User: The target is a TfoX/Sxy family transcriptional regulator of competence genes from Cocleimonas, possibly just one domain of it.

Target sequence: MSVSAEYLAYIQDLLCDVPDVSVKAFFGGKSLRSRYRVSPEGEYQEQLEEIQFAMIIDDVLYFVVDDQSRPKYETLGMTPFEYEKKTGTVKVRKFYTAPESCFEDQDVMHEWAKEALQAASRSQ

Starting nanobody, numbered sequentially along the chain: QVQLQESGGGLVQAGGSLRLSCAVSGSDFKILPVDWYRQAPGKQRELVASLTGTSRTKYADSVKGRFTITRDNAKNTVYLQMNSLKPEDTAVYYCHAAAFDRGRRRGPHFYWGQGTQVTVSS

Predicted complex (target, then binder):
Amino acid sequence: MSVSAEYLAYIQDLLCDVPDVSVKAFFGGKSLRSRYRVSPEGEYQEQLEEIQFAMIIDDVLYFVVDDQSRPKYETLGMTPFEYEKKTGTVKVRKFYTAPESCFEDQDVMHEWAKEALQAASRSQ
Amino acid sequence: QVQLQESGGGLVQAGGSLRLSCAVSGSDFKILPVDWYRQAPGKQRELVASLTGTSRTKYADSVKGRFTITRDNAKNTVYLQMNSLKPEDTAVYYCHAAAFDRGRRRGPHFYWGQGTQVTVSS
């Protein structure tokens, strides 16, 4: 399944406060990336390489998580990206669905996206 | 199913005012960003005003200072107050919204109204 142009444009607009967001094809969907990392103190810092903080597959937004951030997602009932193989369901625990509140308020979207970028920054 | 219904269009003299309404209805939905677009004869549809979240508004340069988008969450209605109208504002005005819709796993989804004609005479 692909990512619709309308959905992608909508997500990009909501992410306007994340610096230097770019989009690349990824895994049958889209990767959302930035050339900024987020420090442990929560500061944006420009870097040479792009870092993926999110993806969109089948018009669903997923954020990057790590072991530190994943419990917060699970407590809210968010789930990992899953796909089917011949041998069963594969859970990709690096990517969890974005909370619905992100779509209700652009500032909430920014807060969650920044945390995702911070999690991705820790795994560099 | 989410539905959008515009009202408030009509004929007005230059310098006058109109208030457009976009009523959102349906069962079991949450309204997200709402936009107003317009399309004049022979032109492409263009964004006029956008309301995202609780505090973020955006306007086309041609309408800044004259148009105001507001929202009444209790009535699920979005308004476009249009002041100091000019003949160049003549167009069909459409509301456009994102919303979570009952029974759909993926969201949000996008909806357009039917449009309302605004005609500004000189």
């Amino acid at each position: 399944m692909s990512v619709s142009a309308e959905y992608l444009a909508y997500i990009q607009d909501l992410l306007c406060d994340v610096p230097d967001v770019s989009v690349k094809a990824f895994f049958g969907g889209k990767s959302l990336r930035s050339r900024y990392r987020v420090s442990p103190e929560g500061e944006y810092q420009e870097q040479l390489e792009e870092i993926q903080f999110a993806m969109i597959i089948d018009d669903v937004l997923y954020f990057v998580v790590d072991d530190q951030s994943r419990p917060k997602y699970e407590t809210l009932g968010m789930t990992p990206f899953e796909y089917e193989k011949k041998t069963g369901t594969v859970k990709v625990r690096k990517f969890y669905t974005a909370p619905e509140s992100c779509f209700e308020d652009q500032d909430v979207m920014h807060e969650w996206a920044k945390e995702a970028l911070q999690a991705a920054s820790r795994s560099q | 199913q989410v539905q959008l219904q515009e009202s408030g269009g009509g004929l007005v003299q230059a310098g006058g005012s109109l208030r457009l309404s976009c009523a959102v209805s349906g069962s079991d939905f949450k309204i997200l960003p709402v936009d107003w677009y317009r399309q004049a004869p022979g032109k492409q549809r263009e964004l006029v005003a956008s309301l995202t979240g609780t505090s973020r508004t955006k306007y086309a340069d041609s309408v800044k200072g004259r148009f105001t988008i507001t929202r009444d969450n209790a009535k699920n209605t979005v308004y476009l107050q249009m002041n100091s109208l000019k003949p160049e504002d003549t167009a069909v005005y459409y509301c456009h919204a994102a919303a979570f819709d009952r029974g759909r796993r993926r969201g949000p989804h996008f909806y357009w109204g039917q449009g309302t004609q605004v005609t500004v005479s000189s």

Expert: All structures and outcomes discussed here are computed predictions, with no experiment behind them.

User: In the binder's CDR3, Phe110 packs against the target's helical Glu6, Tyr7 and Tyr10. What does Phe110Tyr do?

Expert: It scores far below the starting design and has no reliable pose. Tyrosine adds only a hydroxyl, so the site may lack room or a partner for that polar group.

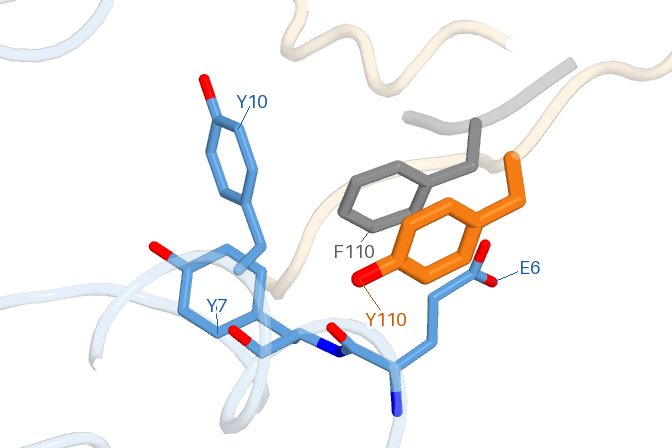
Phe110Tyr overlaid on the earlier pose near target Glu6, Tyr7 and Tyr10, with the old side chain gray, the new one orange and target residues blue. In every panel, a dashed line is a polar contact in that particular model; the discussion ignores those that don't recur across predictions.

User: Binder Pro108, also in CDR3, rests on target Tyr10 and Phe103. How about Pro108Ala?

Expert: This substitution is predicted to diminish binding, and the docking becomes uncertain. Proline probably both stiffens the loop and fits against the aromatic rings better than alanine can.

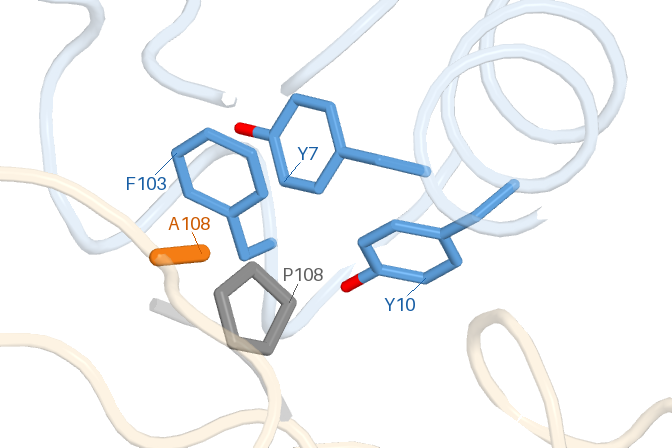
Pro108Ala beside target Tyr7, Tyr10 and Phe103.

User: The binder's Phe100, in CDR3, lies against the target's Glu100 and Phe103. What happens with Phe100Glu?

Expert: The variant scores far below the incumbent, still the starting design. No clear pose emerges, plausibly because it gives up aromatic packing and brings a negative charge near the target's own glutamate.

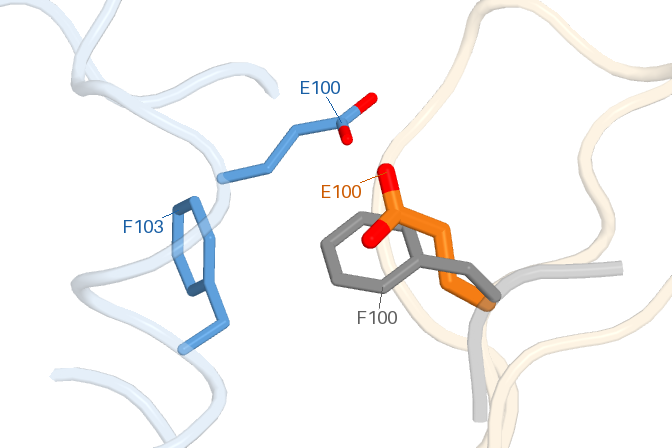
Binder substitution Phe100Glu with target Glu100 and Phe103.

User: In CDR1, binder Lys30 forms salt bridges with target Glu100 and Glu104 and packs on the latter. And Lys30Asn?

Expert: Predicted binding diminishes, and the binder cannot be placed with confidence. Short, neutral asparagine is presumably a poor replacement for a long, positive side chain facing two acids.

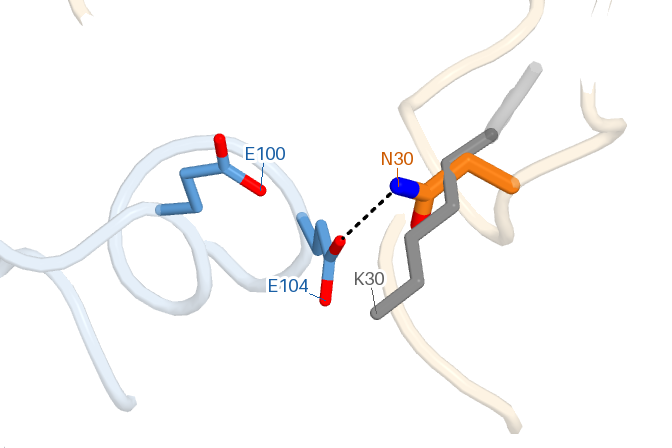
Lys30Asn near target Glu100 and Glu104.

User: Binder Arg56, in CDR2, makes salt bridges to target Asp17 and Asp107 and leans on Gln106. How does Arg56Gly fare?

Expert: It scores below the incumbent. Glycine keeps no consistent contact with the target, so losing the charge pairing and packing is the likely cost.

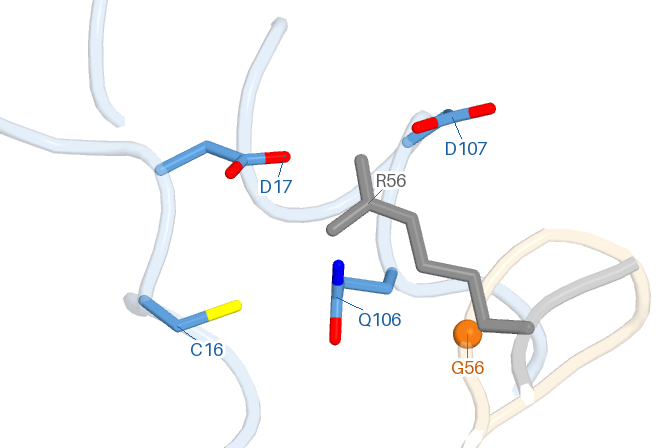
Arg56Gly with target Cys16, Asp17, Gln106 and Asp107.

User: At the base of CDR3, binder His96 hydrogen-bonds to target Glu6. What about His96Tyr?

Expert: That is predicted to diminish binding sharply, leaving no trustworthy pose. Tyrosine can also donate a hydrogen bond, but its longer reach may spoil the geometry or crowd the helix.

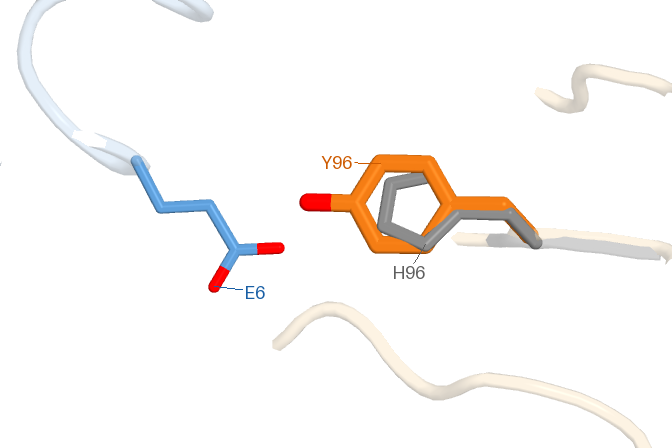
His96Tyr overlaid on the earlier pose beside target Glu6.

User: Suppose binder Phe110, against target Glu6, Tyr7 and Tyr10, takes the substitution Phe110Glu?

Expert: The result scores far below the incumbent, with the docking unresolved. Glutamate has no ring to offer the tyrosines, and target Glu6 may repel it.

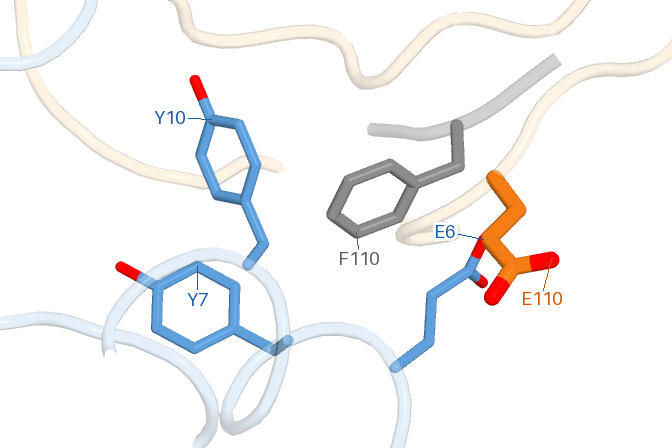
Phe110Glu overlaid on the earlier pose near target Glu6, Tyr7 and Tyr10.

User: Binder Gly53, in CDR2, only grazes target Glu104, Asp105 and Gln106. What comes of Gly53His?

Expert: It scores below the incumbent. Histidine hydrogen-bonds to the backbone of target Glu104 and packs on Glu104 and Asp105, while binder Arg106 loses its hydrogen bond to the backbone of target Asp58. The added bulk may shift the binder, though the contacts alone don't settle why the trade is unfavorable.

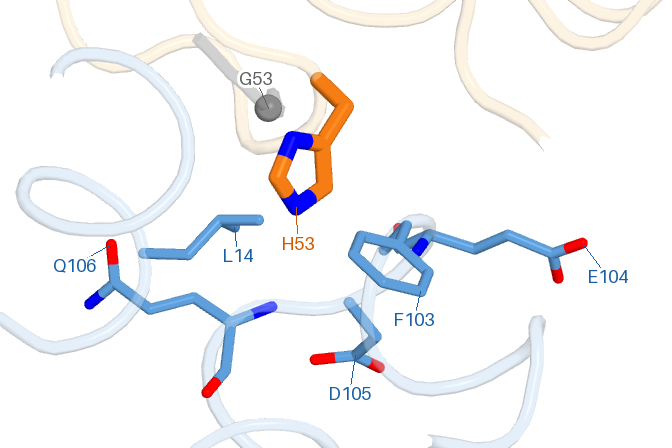
Gly53His near target Glu104, Asp105 and Gln106, with the old binder overlaid on the new pose.

User: In CDR1, binder Leu32 sits against target Phe103 and Glu104. What is predicted for Leu32Thr?

Expert: Binding is expected to diminish greatly, and no dependable pose is found. Threonine is shorter and more polar, so it probably cannot cover target Phe103 as leucine does.

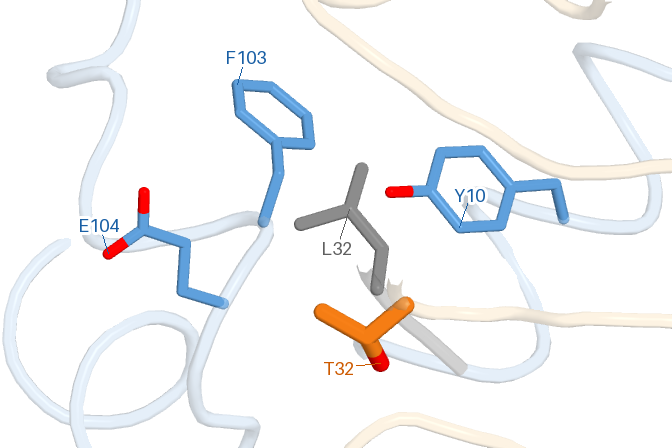
Leu32Thr with target Tyr10, Phe103 and Glu104.

User: Binder Gly107, in CDR3, just brushes target Tyr7 and Asp59. How does Gly107Phe compare?

Expert: This variant scores below the incumbent, and its placement is uncertain. The ring may not fit, or the loop may need a backbone shape that glycine adopts more easily.

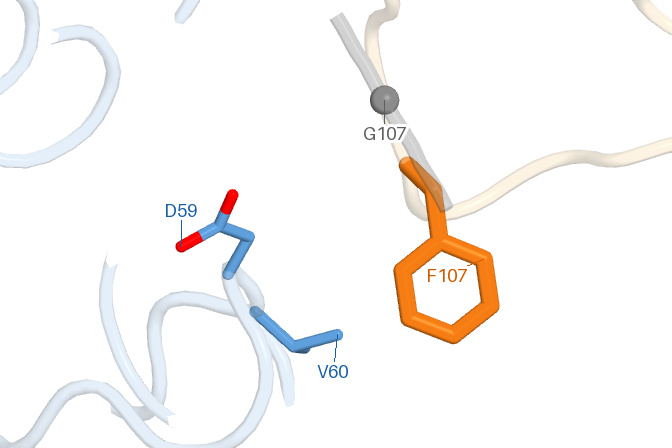
Gly107Phe beside target Asp59 and Val60.

User: Binder Pro33, in CDR1, packs on target Tyr10. What does Pro33Lys do?

Expert: It is predicted to boost binding and becomes the incumbent. Lysine still packs on Tyr10 and adds a salt bridge to target Asp13. Binder Leu32 now touches target Tyr10 and binder Phe100 reaches target Glu104, although binder Arg56 loses its bridge to target Asp17. Lysine likely suits the spot because its hydrocarbon stem preserves the packing while its tip reaches an acid.

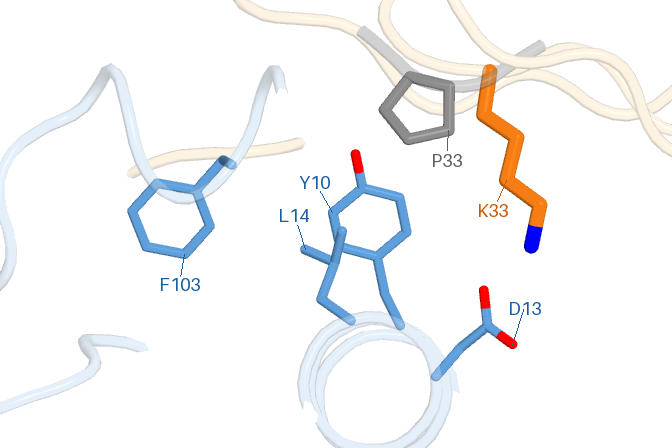
Pro33Lys with target Tyr10, Asp13, Leu14 and Phe103.

User: With Lys33 carried forward, binder Phe110 still contacts target Glu6, Tyr7 and Tyr10. What about Phe110Trp?

Expert: It scores far below the new incumbent. Tryptophan keeps Glu6 and Tyr10 but loses Tyr7. Binder Arg56 swaps its salt bridge from target Asp107 to Asp13. Binder Lys30 gains packing on target Glu104, while binder Phe100 loses that contact and binder Ala98 loses target Tyr10. The larger ring seems to unsettle the wider interface, suggesting that shape matters as well as aromaticity.

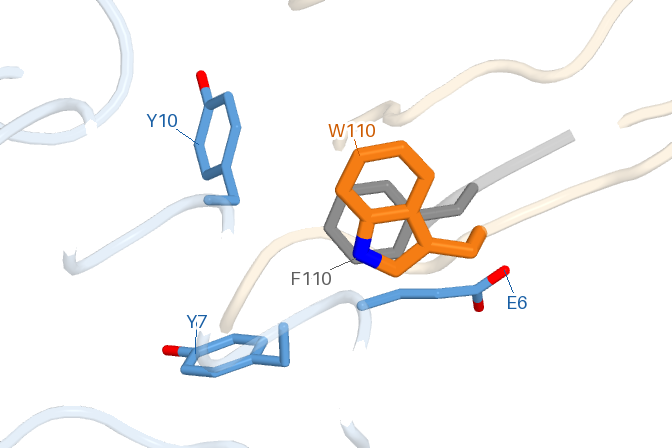
Phe110Trp against target Glu6, Tyr7 and Tyr10.

User: Binder Ala98, in CDR3, touches target Tyr10. And Ala98Met?

Expert: A steep drop in binding is predicted, with no convincing pose. Alanine's methyl already reaches the tyrosine, so there is probably no space for methionine.

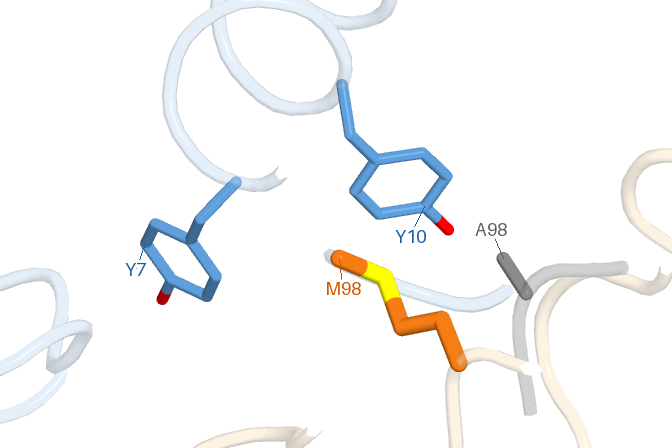
Ala98Met near target Tyr7 and Tyr10.

User: In the incumbent, binder Arg56 hydrogen-bonds to and packs on target Gln106, and forms a salt bridge with Asp107. How does Arg56Leu do?

Expert: The variant scores below the incumbent. Leucine retains only the packing on Gln106. Binder Lys30 and Thr52 gain packing on target Glu104 and Leu14 respectively, while binder Ala98 loses target Tyr10. Together with the glycine result, this suggests that arginine's charged, hydrogen-bonding tip is what matters.

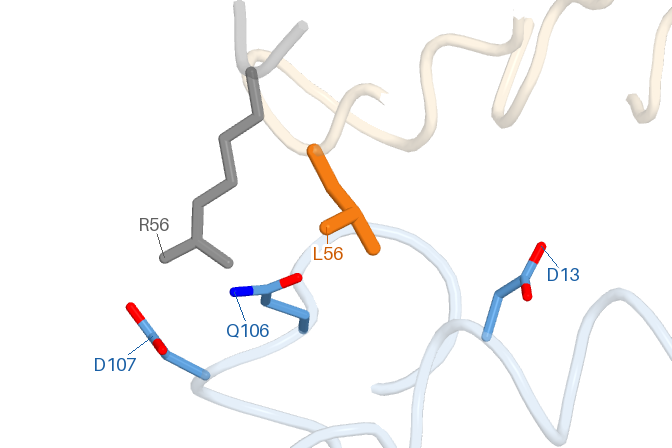
Arg56Leu with target Asp13, Gln106 and Asp107.

User: What if Phe110Pro replaces the binder ring lying on target Glu6, Tyr7 and Tyr10?

Expert: That is predicted to diminish binding severely, and the pose is left in doubt. Proline is nonpolar, but it lacks the broad, flat face of phenylalanine and may distort the backbone.

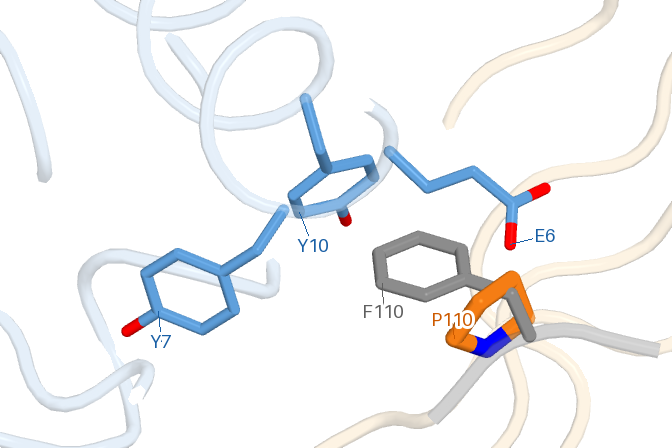
Phe110Pro overlaid on the earlier pose near target Glu6, Tyr7 and Tyr10.

User: Binder Thr52, in CDR2, has no persistent contact with the target in the incumbent. What happens with Thr52Leu?

Expert: It scores above the incumbent and takes its place. Leucine packs on target Leu14, Glu104, Asp105 and Gln106. Elsewhere, binder Leu32 loses target Tyr10, binder Phe100 loses target Glu104, and binder Trp112 loses a hydrogen bond to target Glu6. The longer, nonpolar side chain apparently fills a gap beside Leu14, outweighing those losses.

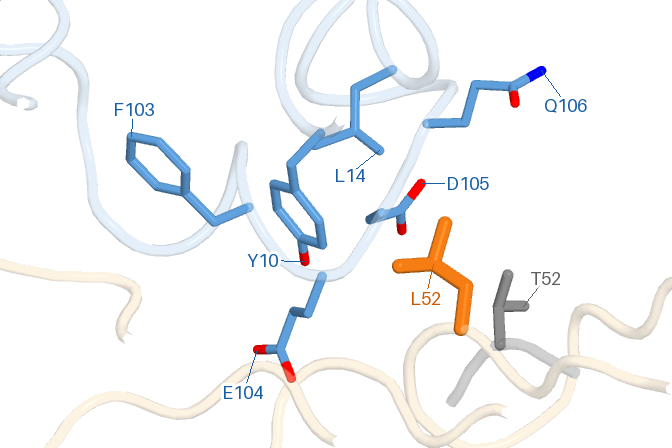
Thr52Leu among target Leu14, Phe103, Glu104, Asp105 and Gln106.

User: With Lys33 and Leu52 in place, binder Phe110 remains on target Glu6, Tyr7 and Tyr10. What of Phe110Asn?

Expert: It scores far below the incumbent and yields no reliable pose. A small polar amide presumably cannot reproduce the ring's packing. Like the other replacements here, it points to a site that needs both the shape and the nonpolar character of phenylalanine.

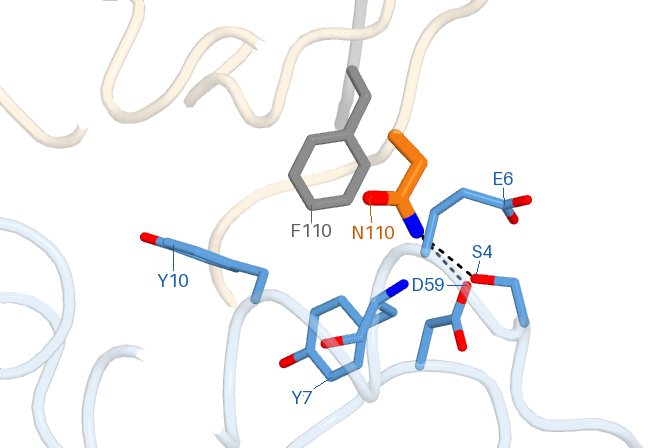
Phe110Asn with target Ser4, Glu6, Tyr7, Tyr10 and Asp59.

User: Which design is best overall, and what does this target want from a binder?

Expert: The best carries Pro33Lys and Thr52Leu. It scores far above the start, and its interface is predicted with moderate confidence.

Final sequence: QVQLQESGGGLVQAGGSLRLSCAVSGSDFKILKVDWYRQAPGKQRELVASLLGTSRTKYADSVKGRFTITRDNAKNTVYLQMNSLKPEDTAVYYCHAAAFDRGRRRGPHFYWGQGTQVTVSS

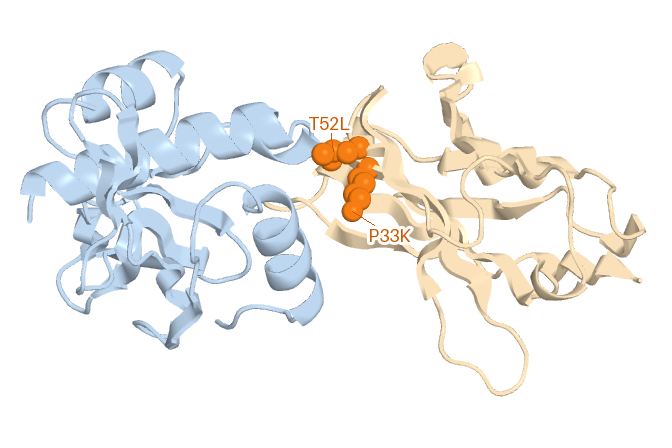
The whole final complex, with the target pale blue, the binder pale orange and the side chains that differ from the start as orange spheres.

The predictions favor a closely fitted nonpolar center over target Tyr7, Tyr10 and Phe103. On the binder, that means phenylalanine at 110 and 100, leucine at 32, proline at 108 and a small alanine at 98. Leucine at 52 extends the packing to target Leu14.

Around that center, they favor positive side chains facing the target's acids: binder Lys30 with Glu104, Lys33 with Asp13, and Arg56 with Asp107. Binder His96 supplies a hydrogen bond to target Glu6. Binder Lys58 and Arg102 also pair with target Asp13 and Glu100, respectively, though no variant probes their contribution.

The changes to avoid, by these predictions, are polar or acidic residues in the nonpolar center, loss of the positive charge at binder positions 30 or 56, and added bulk at 53, 96, 98 or 107. Binder Phe110 appears especially exacting, since even its aromatic relatives score far below it.